# Nanobody mutations at a helical surface of a halobacterial tautomerase

The nanobody covers a surface formed by two helical stretches of a tautomerase from Halobacteria. Acidic and basic side chains lie there alongside a few nonpolar and uncharged polar ones. All structures and binding effects described here are computed, and none has been measured.

Target sequence, possibly a single domain of the protein: MPLLTITTSADPPETRSFLAGVADRYADVMDSETRFLTVNLRRSDREDLWLGRADPEEPIVLLEADIREGRPADQRRTFALAFMQEVRDAWGVPEANMKVVFTEHEGSHLMGYDRIGGDWEP

Starting nanobody sequence: QVQLVESGGGSVQAGGSLRLSCAASGRTYLVRSAAWFRQAPGKERENVAVINWKDGATYYAESVKGRFTISRDNAKNTVYLQMNSLKPEDTAVYYCAASYISFTGLPPGSEFQYWGQGTQVTVSS

Backbone model:
């Protein structure tokens, strides 16, 4: 039941297929299924975002990933790198203008329509 | 998920050529790079060539530079390794691998999520 929240000042012309691609990539990298995944795109004005190393005239991309605990660090790293490379290629945003943060939760803290999340099992 | 199947291995005399193929199927649009690895008996697996999907950049181990060429046919979802001027030291099992990440060089095998079964290449004197 991961929740992926993307905040950006980028103005991409088409987002539906990009978000579906993020979901597919997360599912494959993290050994998960897309039907349990939410990807949320939030738009912000560039003036409302600040990242010290970013050129003020360039867009910013932030990913906050709320996931179930127990994922190996290598899986999280692989997904974060793949995500940033896809954003760079699709939206032209420099990787230096991105940040990815994972927050791990106990499975019981993640709830869906008719179930509470369980512990991660390989 | 991505499945990889190698073909094209076999026996050849030194100085000869072989072309290995790696057919990919499944969710191949998630792949950002492919590589060929090889493992000779009693030795560690080594990365011999990498190709990146987006920009087509290629990287080679020094031991194969100028002799091997990695390439991709997008229409066939196939990665190739053209091996020319083969030497007995090139004898190994060759593995195709695919990654979710693009690289600038020859990453270790731990960076690759999908692997083929391997194909034997034998180069005789």
């Amino acid at each position: 039941m991961p929740l992926l929240t993307i905040t950006t000042s980028a103005d991409p012309p088409e987002t539906r297929s990009f978000l579906a691609g993020v979901a597919d990539r997360y599912a494959d990298v993290m050994d998960s299924e897309t039907r349990f995944l939410t990807v949320n795109l939030r738009r912000s004005d560039r003036e409302d975002l600040w990242l010290g190393r970013a050129d003020p005239e360039e867009p910013i991309v932030l990913l906050e990933a709320d996931i179930r605990e127990g994922r190996p660090a290598d899986q999280r790293r692989t997904f974060a790198l793949a995500f940033m490379q896809e954003v760079r290629d699709a939206w032209g945003v420099p990787e230096a203008n991105m940040k990815v943060v994972f927050t791990e939760h106990e499975g019981s803290h993640l709830m869906g329509y008719d179930r509470i999340g369980g512990d991660w099992e390989p | 998920q991505v499945q990889l199947v190698e073909s094209g291995g076999g026996s050849v005399q030194a100085g000869g050529s072989l072309r290995l193929s790696c057919a990919a199927s499944g969710r191949t649009y998630l792949v950002r790079s492919a590589a060929w690895f090889r493992q000779a008996p009693g030795k560690e697996r080594e990365n011999v060539a990498v190709i990146n999907w987006k920009d087509g950049a290629t990287y080679y181990a020094e031991s194969v530079k100028g002799r091997f060429t990695i390439s991709r046919d997008n229409a066939k979802n196939t990665v190739y390794l053209q091996m020319n001027s083969l030497k007995p030291e090139d004898t190994a099992v060759y593995y195709c691998a695919a990654s979710y990440i693009s690289f600038t060089g020859l990453p270790p095998g731990s960076e690759f999520q999908y692997w083929g079964q391997g194909t034997q290449v034998t180069v005789s004197s």

Residues are numbered sequentially along each chain, without an antibody numbering scheme. The nanobody meets the target through its binding loops CDR1, CDR2 and CDR3. Every mutation is in the nanobody, and each candidate is made from and compared with the current lead, initially the starting design.

## Candidate 1: Arg27 to Phe and Tyr114 to Gln

Arg27 in CDR1 forms salt bridges with target Asp24 and Asp28, while Tyr114 in CDR3 only grazes that Asp28. The candidate is predicted to bind far worse, with no reliable placement on the target. Losing a positive charge beside two carboxylates is a plausible cause, although the mutations are not separated.

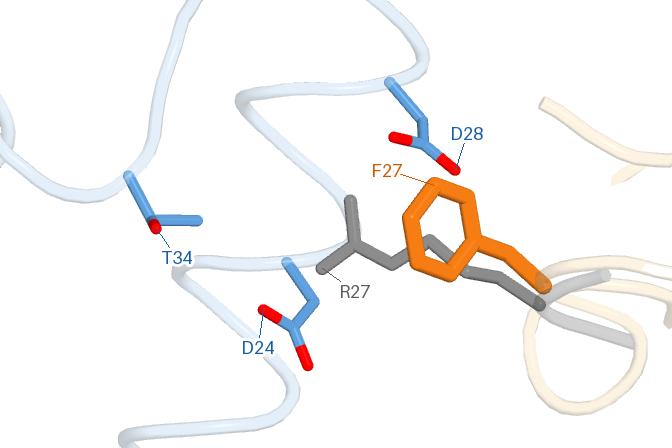
Arg27 to Phe, overlaid on the lead's pose near target Asp24 and Asp28, with the old side chain gray, the new one orange and target residues blue. In every panel, a dashed line is a polar contact in that particular model; the text counts only contacts that most of the models share.

## Candidate 2: Arg27 to Asp and Lys54 to Arg

Arg27 pairs with the two target aspartates, and Lys54 in CDR2 rests against target Asp89. Predicted affinity is much lower, and the binding mode is uncertain. Asp27 would face like charges, which seems more disruptive than exchanging one basic residue for another.

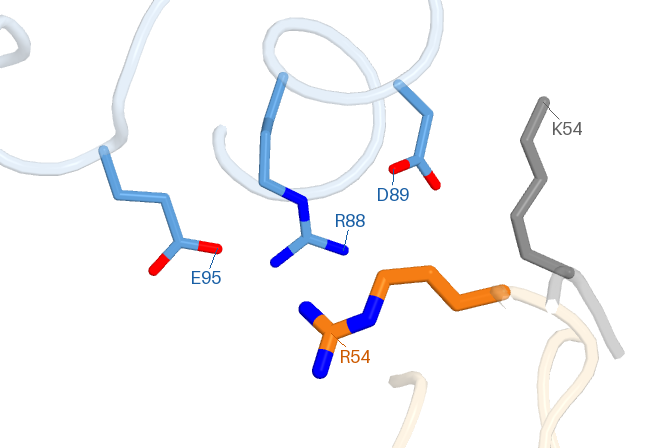
Lys54 to Arg, overlaid on the lead's pose near target Arg88 and Asp89.

## Candidate 3: Leu30 to Ile and Ser102 to Val

Leu30 in CDR1 lies against target Arg25 and Asp28, with a backbone hydrogen bond to that arginine. Ser102 in CDR3 bonds through its backbone to target Gln85. This pair comes out far behind in the prediction and yields no dependable complex. Both new side chains branch close to the backbone, which might disturb those bonds.

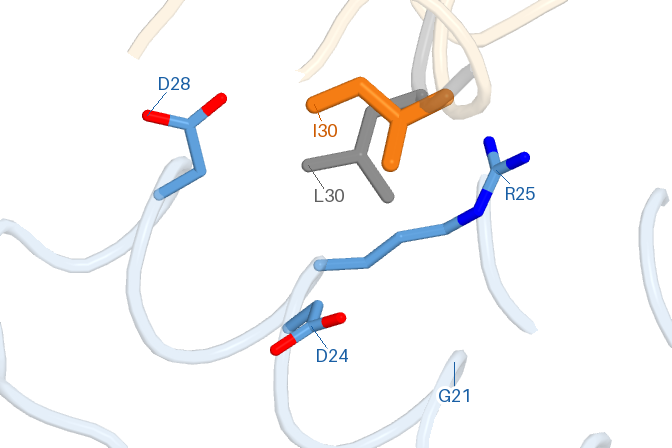
Leu30 to Ile beside target Asp24, Arg25 and Asp28.

## Candidate 4: Tyr29 to Gly and Tyr100 to Lys

Tyr29 in CDR1 hydrogen-bonds to target Asp24, and Tyr100 in CDR3 sits against target Asp28, Val29 and Thr78. The candidate is predicted to bind much worse, and its position is unresolved. Glycine has no side chain to offer, and lysine lacks a broad ring face, so either loss could matter.

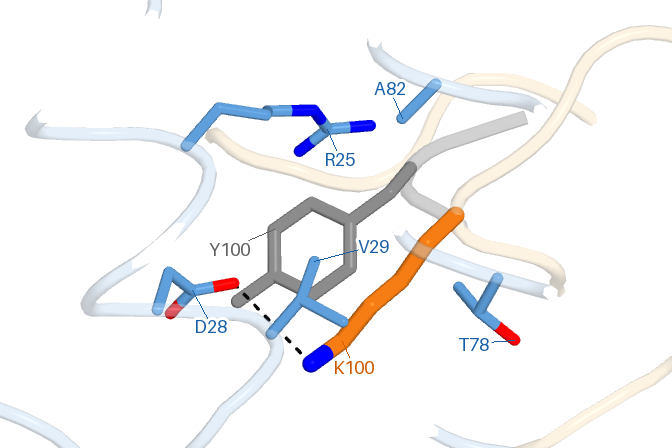
Tyr100 to Lys near target Asp28, Val29 and Thr78.

## Candidate 5: Tyr29 to Trp and Arg32 to Tyr

Tyr29 bonds to target Asp24. Arg32 in CDR1 forms salt bridges with target Glu86 and Asp89 and a hydrogen bond with target Gln85, while lying near the like charge of target Arg88. Computed affinity falls sharply, and no trustworthy pose emerges. Tyrosine cannot replace the salt bridges, though the bulk of Trp29 may also contribute.

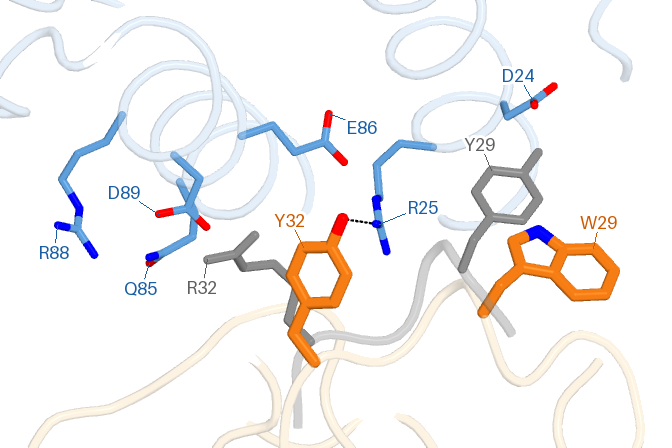
Arg32 to Tyr and Tyr29 to Trp with target Asp24, Gln85, Glu86 and Asp89.

## Candidate 6: Arg32 to Gln and Tyr100 to Val

Arg32 engages target Gln85, Glu86 and Asp89, and Tyr100 covers target Asp28, Val29 and Thr78. The prediction puts this candidate well behind, without a settled orientation. Glutamine lacks the charge and valine the reach of the residues they replace, so two contact sites probably weaken together.

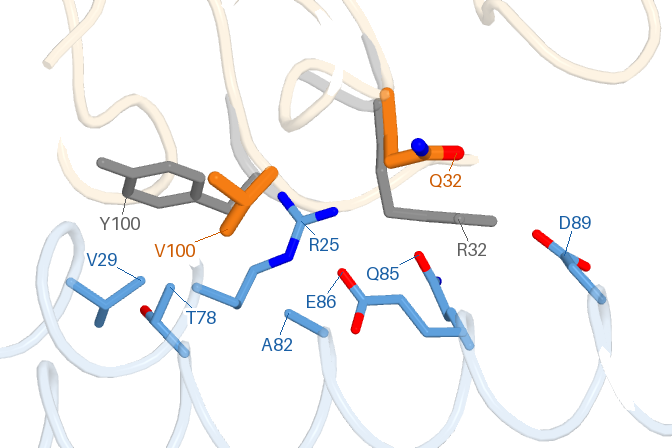
Tyr100 to Val and Arg32 to Gln near target Val29, Thr78, Glu86 and Asp89.

## Candidate 7: Arg32 to Leu and Tyr100 to Arg

The same two residues change, one from the acidic cluster around target Glu86 and one from the patch around target Val29. Binding is predicted to be far worse, with no credible docking. Leucine cannot pair with carboxylates, and arginine may suit the partly nonpolar patch poorly.

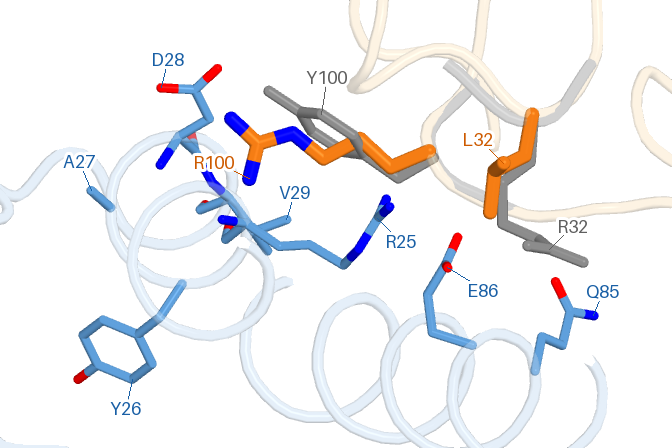
Tyr100 to Arg and Arg32 to Leu, overlaid on the lead's pose near target Asp28, Val29 and Glu86.

## Candidate 8: Tyr100 to Phe and Tyr114 to Trp

Both tyrosines touch target Asp28, Tyr114 only lightly, and Tyr100 also meets target Val29 and Thr78. Although both positions stay aromatic, predicted affinity is much lower and the pose is unreliable. The earlier contacts do not explain so large an effect.

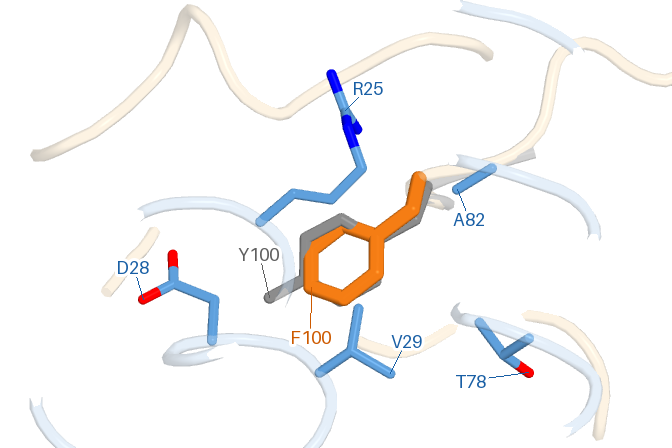
Tyr100 to Phe, overlaid on the lead's pose near target Asp28, Val29 and Thr78.

## Candidate 9: Tyr29 to Arg and Tyr114 to Phe

Tyr29 hydrogen-bonds to target Asp24, and Tyr114 brushes target Asp28. The candidate comes out ahead in the prediction and becomes the current lead, carrying both mutations forward.

Arg29 forms a salt bridge with target Asp24, while Phe114 has no stable target contact. Nanobody Lys54 gains a salt bridge with target Asp89 and nears target Arg88. Nanobody Arg32 leaves target Gln85 and Arg88 and approaches target Arg25. The new charge pairs may account for the gain, but neither mutation is tested alone.

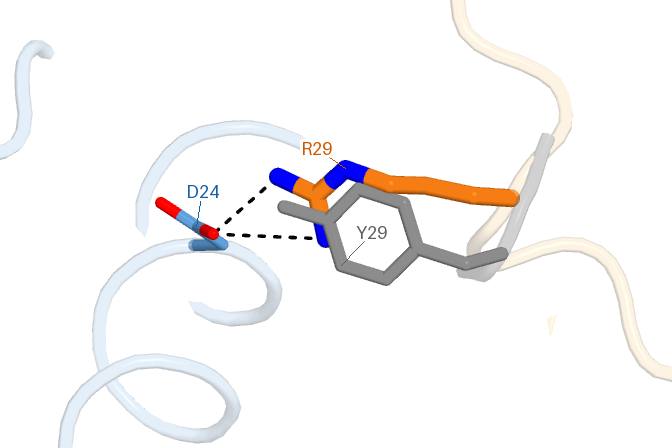
Tyr29 to Arg beside target Asp24.

## Candidate 10: Leu30 to Phe

In the current lead, Leu30 contacts target Asp24, Arg25 and Asp28 and keeps its backbone bond to that arginine. Predicted affinity is higher, so Phe30 is retained in a new lead.

The ring meets the same three residues without the backbone bond, and nanobody Tyr100 gains a hydrogen bond to the backbone of target Asp28. A broad, flat side chain may cover the carbon portions of these charged residues more fully.

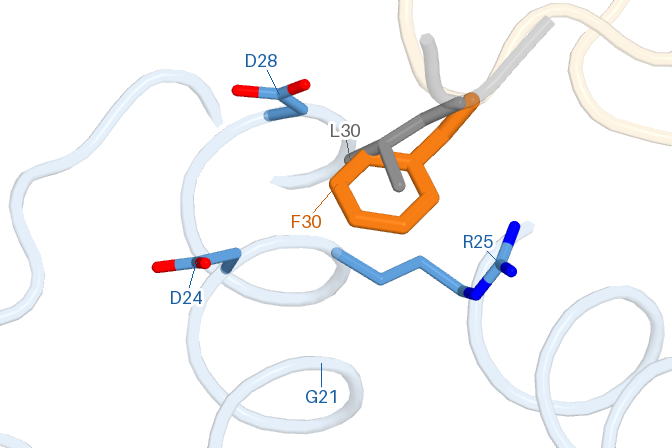
Leu30 to Phe with target Gly21, Asp24, Arg25 and Asp28.

## Candidate 11: Tyr100 to His

Tyr100 now combines that hydrogen bond with its packing against target Asp28, Val29 and Thr78. The candidate is predicted to bind worse and is not kept. His100 still meets target Val29 and Thr78 but loses Asp28, probably because it is shorter. Nanobody Arg32 returns to target Gln85, close to target Arg88, which evidently does not compensate.

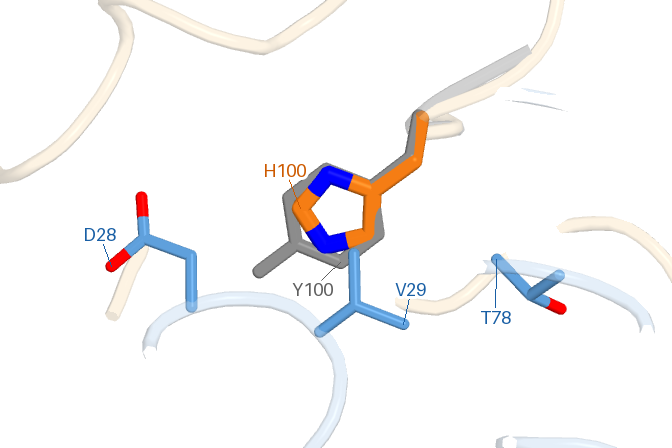
Tyr100 to His near target Asp28, Val29 and Thr78.

## Candidate 12: Ser110 to Asn

Ser110 in CDR3 has no persistent contact with the target. Predicted affinity is essentially unchanged, and the current lead stays. Asn110 makes no lasting contact either, as might be expected of a mild polar exchange outside the interface.

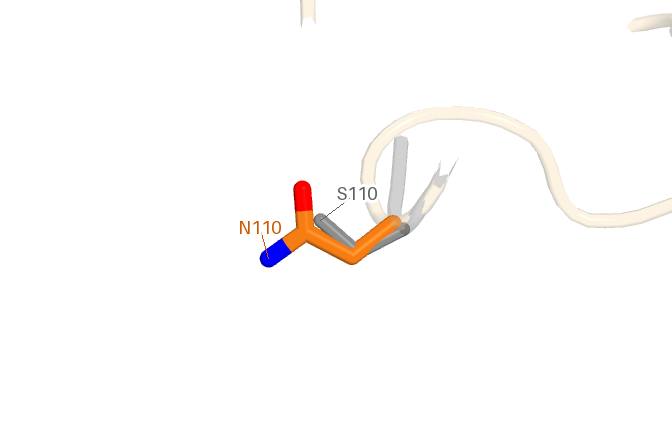
Ser110 to Asn, with no target residue close enough to be drawn.

## Candidate 13: Arg29 to Lys and Tyr100 to Ile

Arg29 pairs with target Asp24, and Tyr100 spans target Asp28, Val29 and Thr78. The candidate falls far behind in the prediction, with no convincing bound arrangement. Lysine preserves the charge, so suspicion rests more on isoleucine, which has neither ring nor hydroxyl.

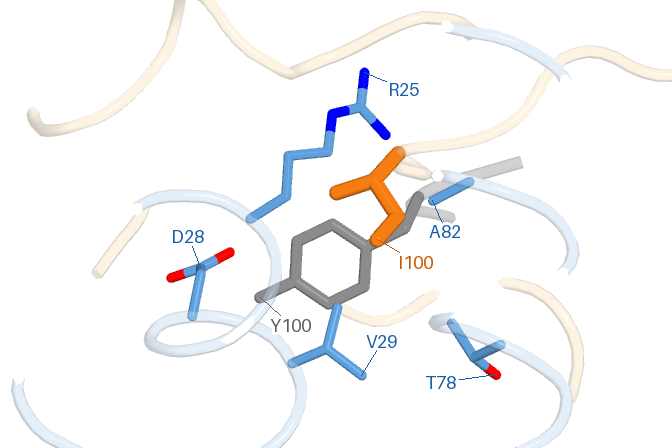
Tyr100 to Ile near target Asp28, Val29 and Thr78.

## Candidate 14: Tyr100 to Phe and Gln113 to Arg

Tyr100 bonds to the backbone of target Asp28, while Gln113 in CDR3 makes only glancing contact with target Thr78. Computed affinity is far lower, and the pose is in doubt. This second result with Phe100 suggests that the tyrosine hydroxyl matters, although another mutation accompanies it both times.

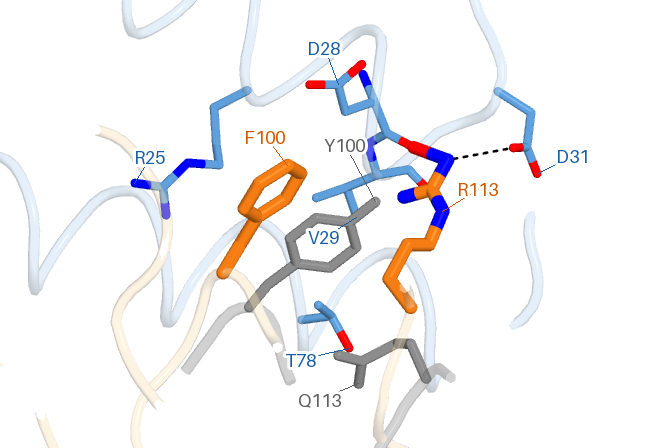
Tyr100 to Phe and Gln113 to Arg, overlooking target Asp28, Val29 and Thr78.

## Candidate 15: Tyr100 to Val

Tyr100, with its contacts to target Asp28, Val29 and Thr78, is the only residue changed. The candidate is predicted to bind much worse and cannot be placed reliably. Valine alone is thus enough for a large loss. Its poorer result than histidine suggests that a polar ring preserves some of what tyrosine provides.

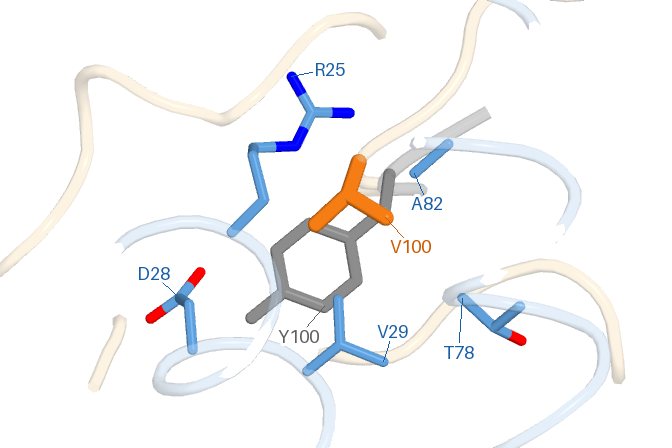
Tyr100 to Val beside target Asp28, Val29 and Thr78.

## Candidate 16: Ile101 to Leu and Ser102 to Asp

Ile101 in CDR3 rests on target Thr78 and Leu81, and Ser102 makes a backbone bond to target Gln85. The pair is predicted to bind better, and both mutations enter the current lead.

Leu101 trades target Thr78 for Ala82 and Gln85 while keeping Leu81. Asp102 retains the backbone bond, adds another hydrogen bond to target Gln85 and forms a salt bridge with target Arg88, despite lying near target Asp89. Nanobody Arg32 regains bonds to target Gln85 and Asp89, again close to Arg88. Better packing and charge pairing may both contribute, in unknown shares.

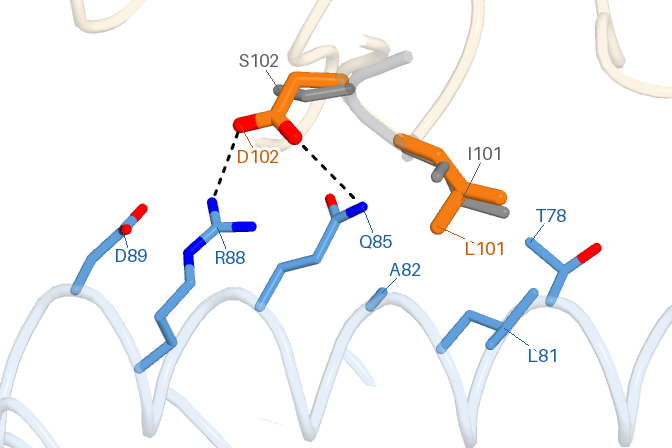
Ile101 to Leu and Ser102 to Asp with target Leu81, Ala82, Gln85 and Arg88.

## Candidate 17: Arg32 to Ile and Leu101 to Ile

Arg32 bonds to target Gln85, Glu86 and Asp89, and Leu101 lies against target Leu81, Ala82 and Gln85. Predicted affinity drops steeply, leaving no well-defined complex. Earlier leads accommodate Ile101, so losing Arg32 is the likelier cause, though it is not isolated.

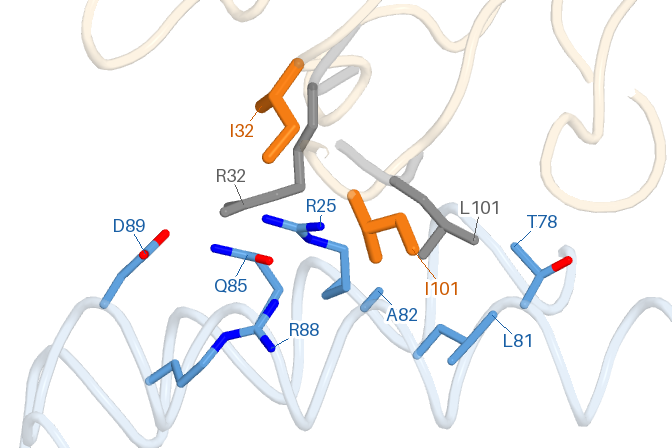
Leu101 to Ile and Arg32 to Ile near target Leu81, Ala82, Gln85 and Asp89.

## Candidate 18: Leu101 to Tyr

Leu101 occupies the patch formed by target Leu81, Ala82 and Gln85. The candidate comes out far behind in the prediction, with no secure pose, and is set aside. Tyrosine is probably too large for a site that accommodates leucine or isoleucine.

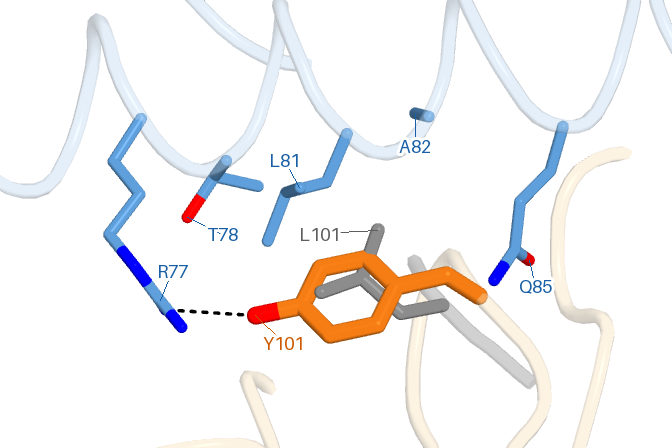
Leu101 to Tyr near target Leu81, Ala82 and Gln85.

## The resulting design

Candidate 16 is the best design overall. It carries Tyr29 to Arg, Leu30 to Phe, Ile101 to Leu, Ser102 to Asp and Tyr114 to Phe. It is predicted to bind far better than the starting nanobody, and its interface is modelled with confidence.

Final nanobody sequence: QVQLVESGGGSVQAGGSLRLSCAASGRTRFVRSAAWFRQAPGKERENVAVINWKDGATYYAESVKGRFTISRDNAKNTVYLQMNSLKPEDTAVYYCAASYLDFTGLPPGSEFQFWGQGTQVTVSS

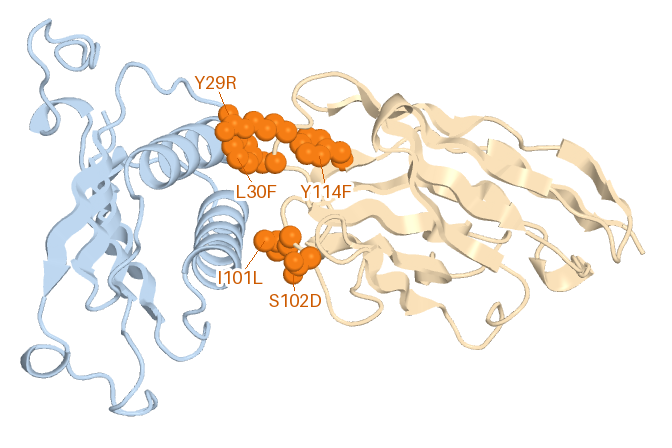
The whole final complex, with the target pale blue, the nanobody pale orange and side chains that differ from the start as orange spheres.

## What the predictions favor at this surface

The predictions favor three well-fitted packing residues in the nanobody. Position 100 prefers tyrosine, which covers target Val29 and Thr78 and bonds to the backbone of target Asp28. Position 30 prefers phenylalanine to leucine against target Asp24, Arg25 and Asp28. Position 101 suits a medium aliphatic side chain beside target Leu81 and Ala82.

Around these, the favored charges complement the target's: nanobody Arg29 faces Asp24, Arg32 faces Glu86 and Asp89, Asp102 faces Arg88, and the untested Glu111 faces Arg77. Nanobody Arg32 and Asp102 also share hydrogen bonding to target Gln85, and Lys54 rests on target Asp89. Support for the charges at positions 29, 32 and 102 comes only from paired mutations.

The predictions argue against replacing nanobody Tyr100, placing a bulky ring at position 101 or removing the charge at position 32. Nanobody Arg27 also seems worth keeping, since both candidates lacking it fare poorly, although it is not among the final design's main contacts.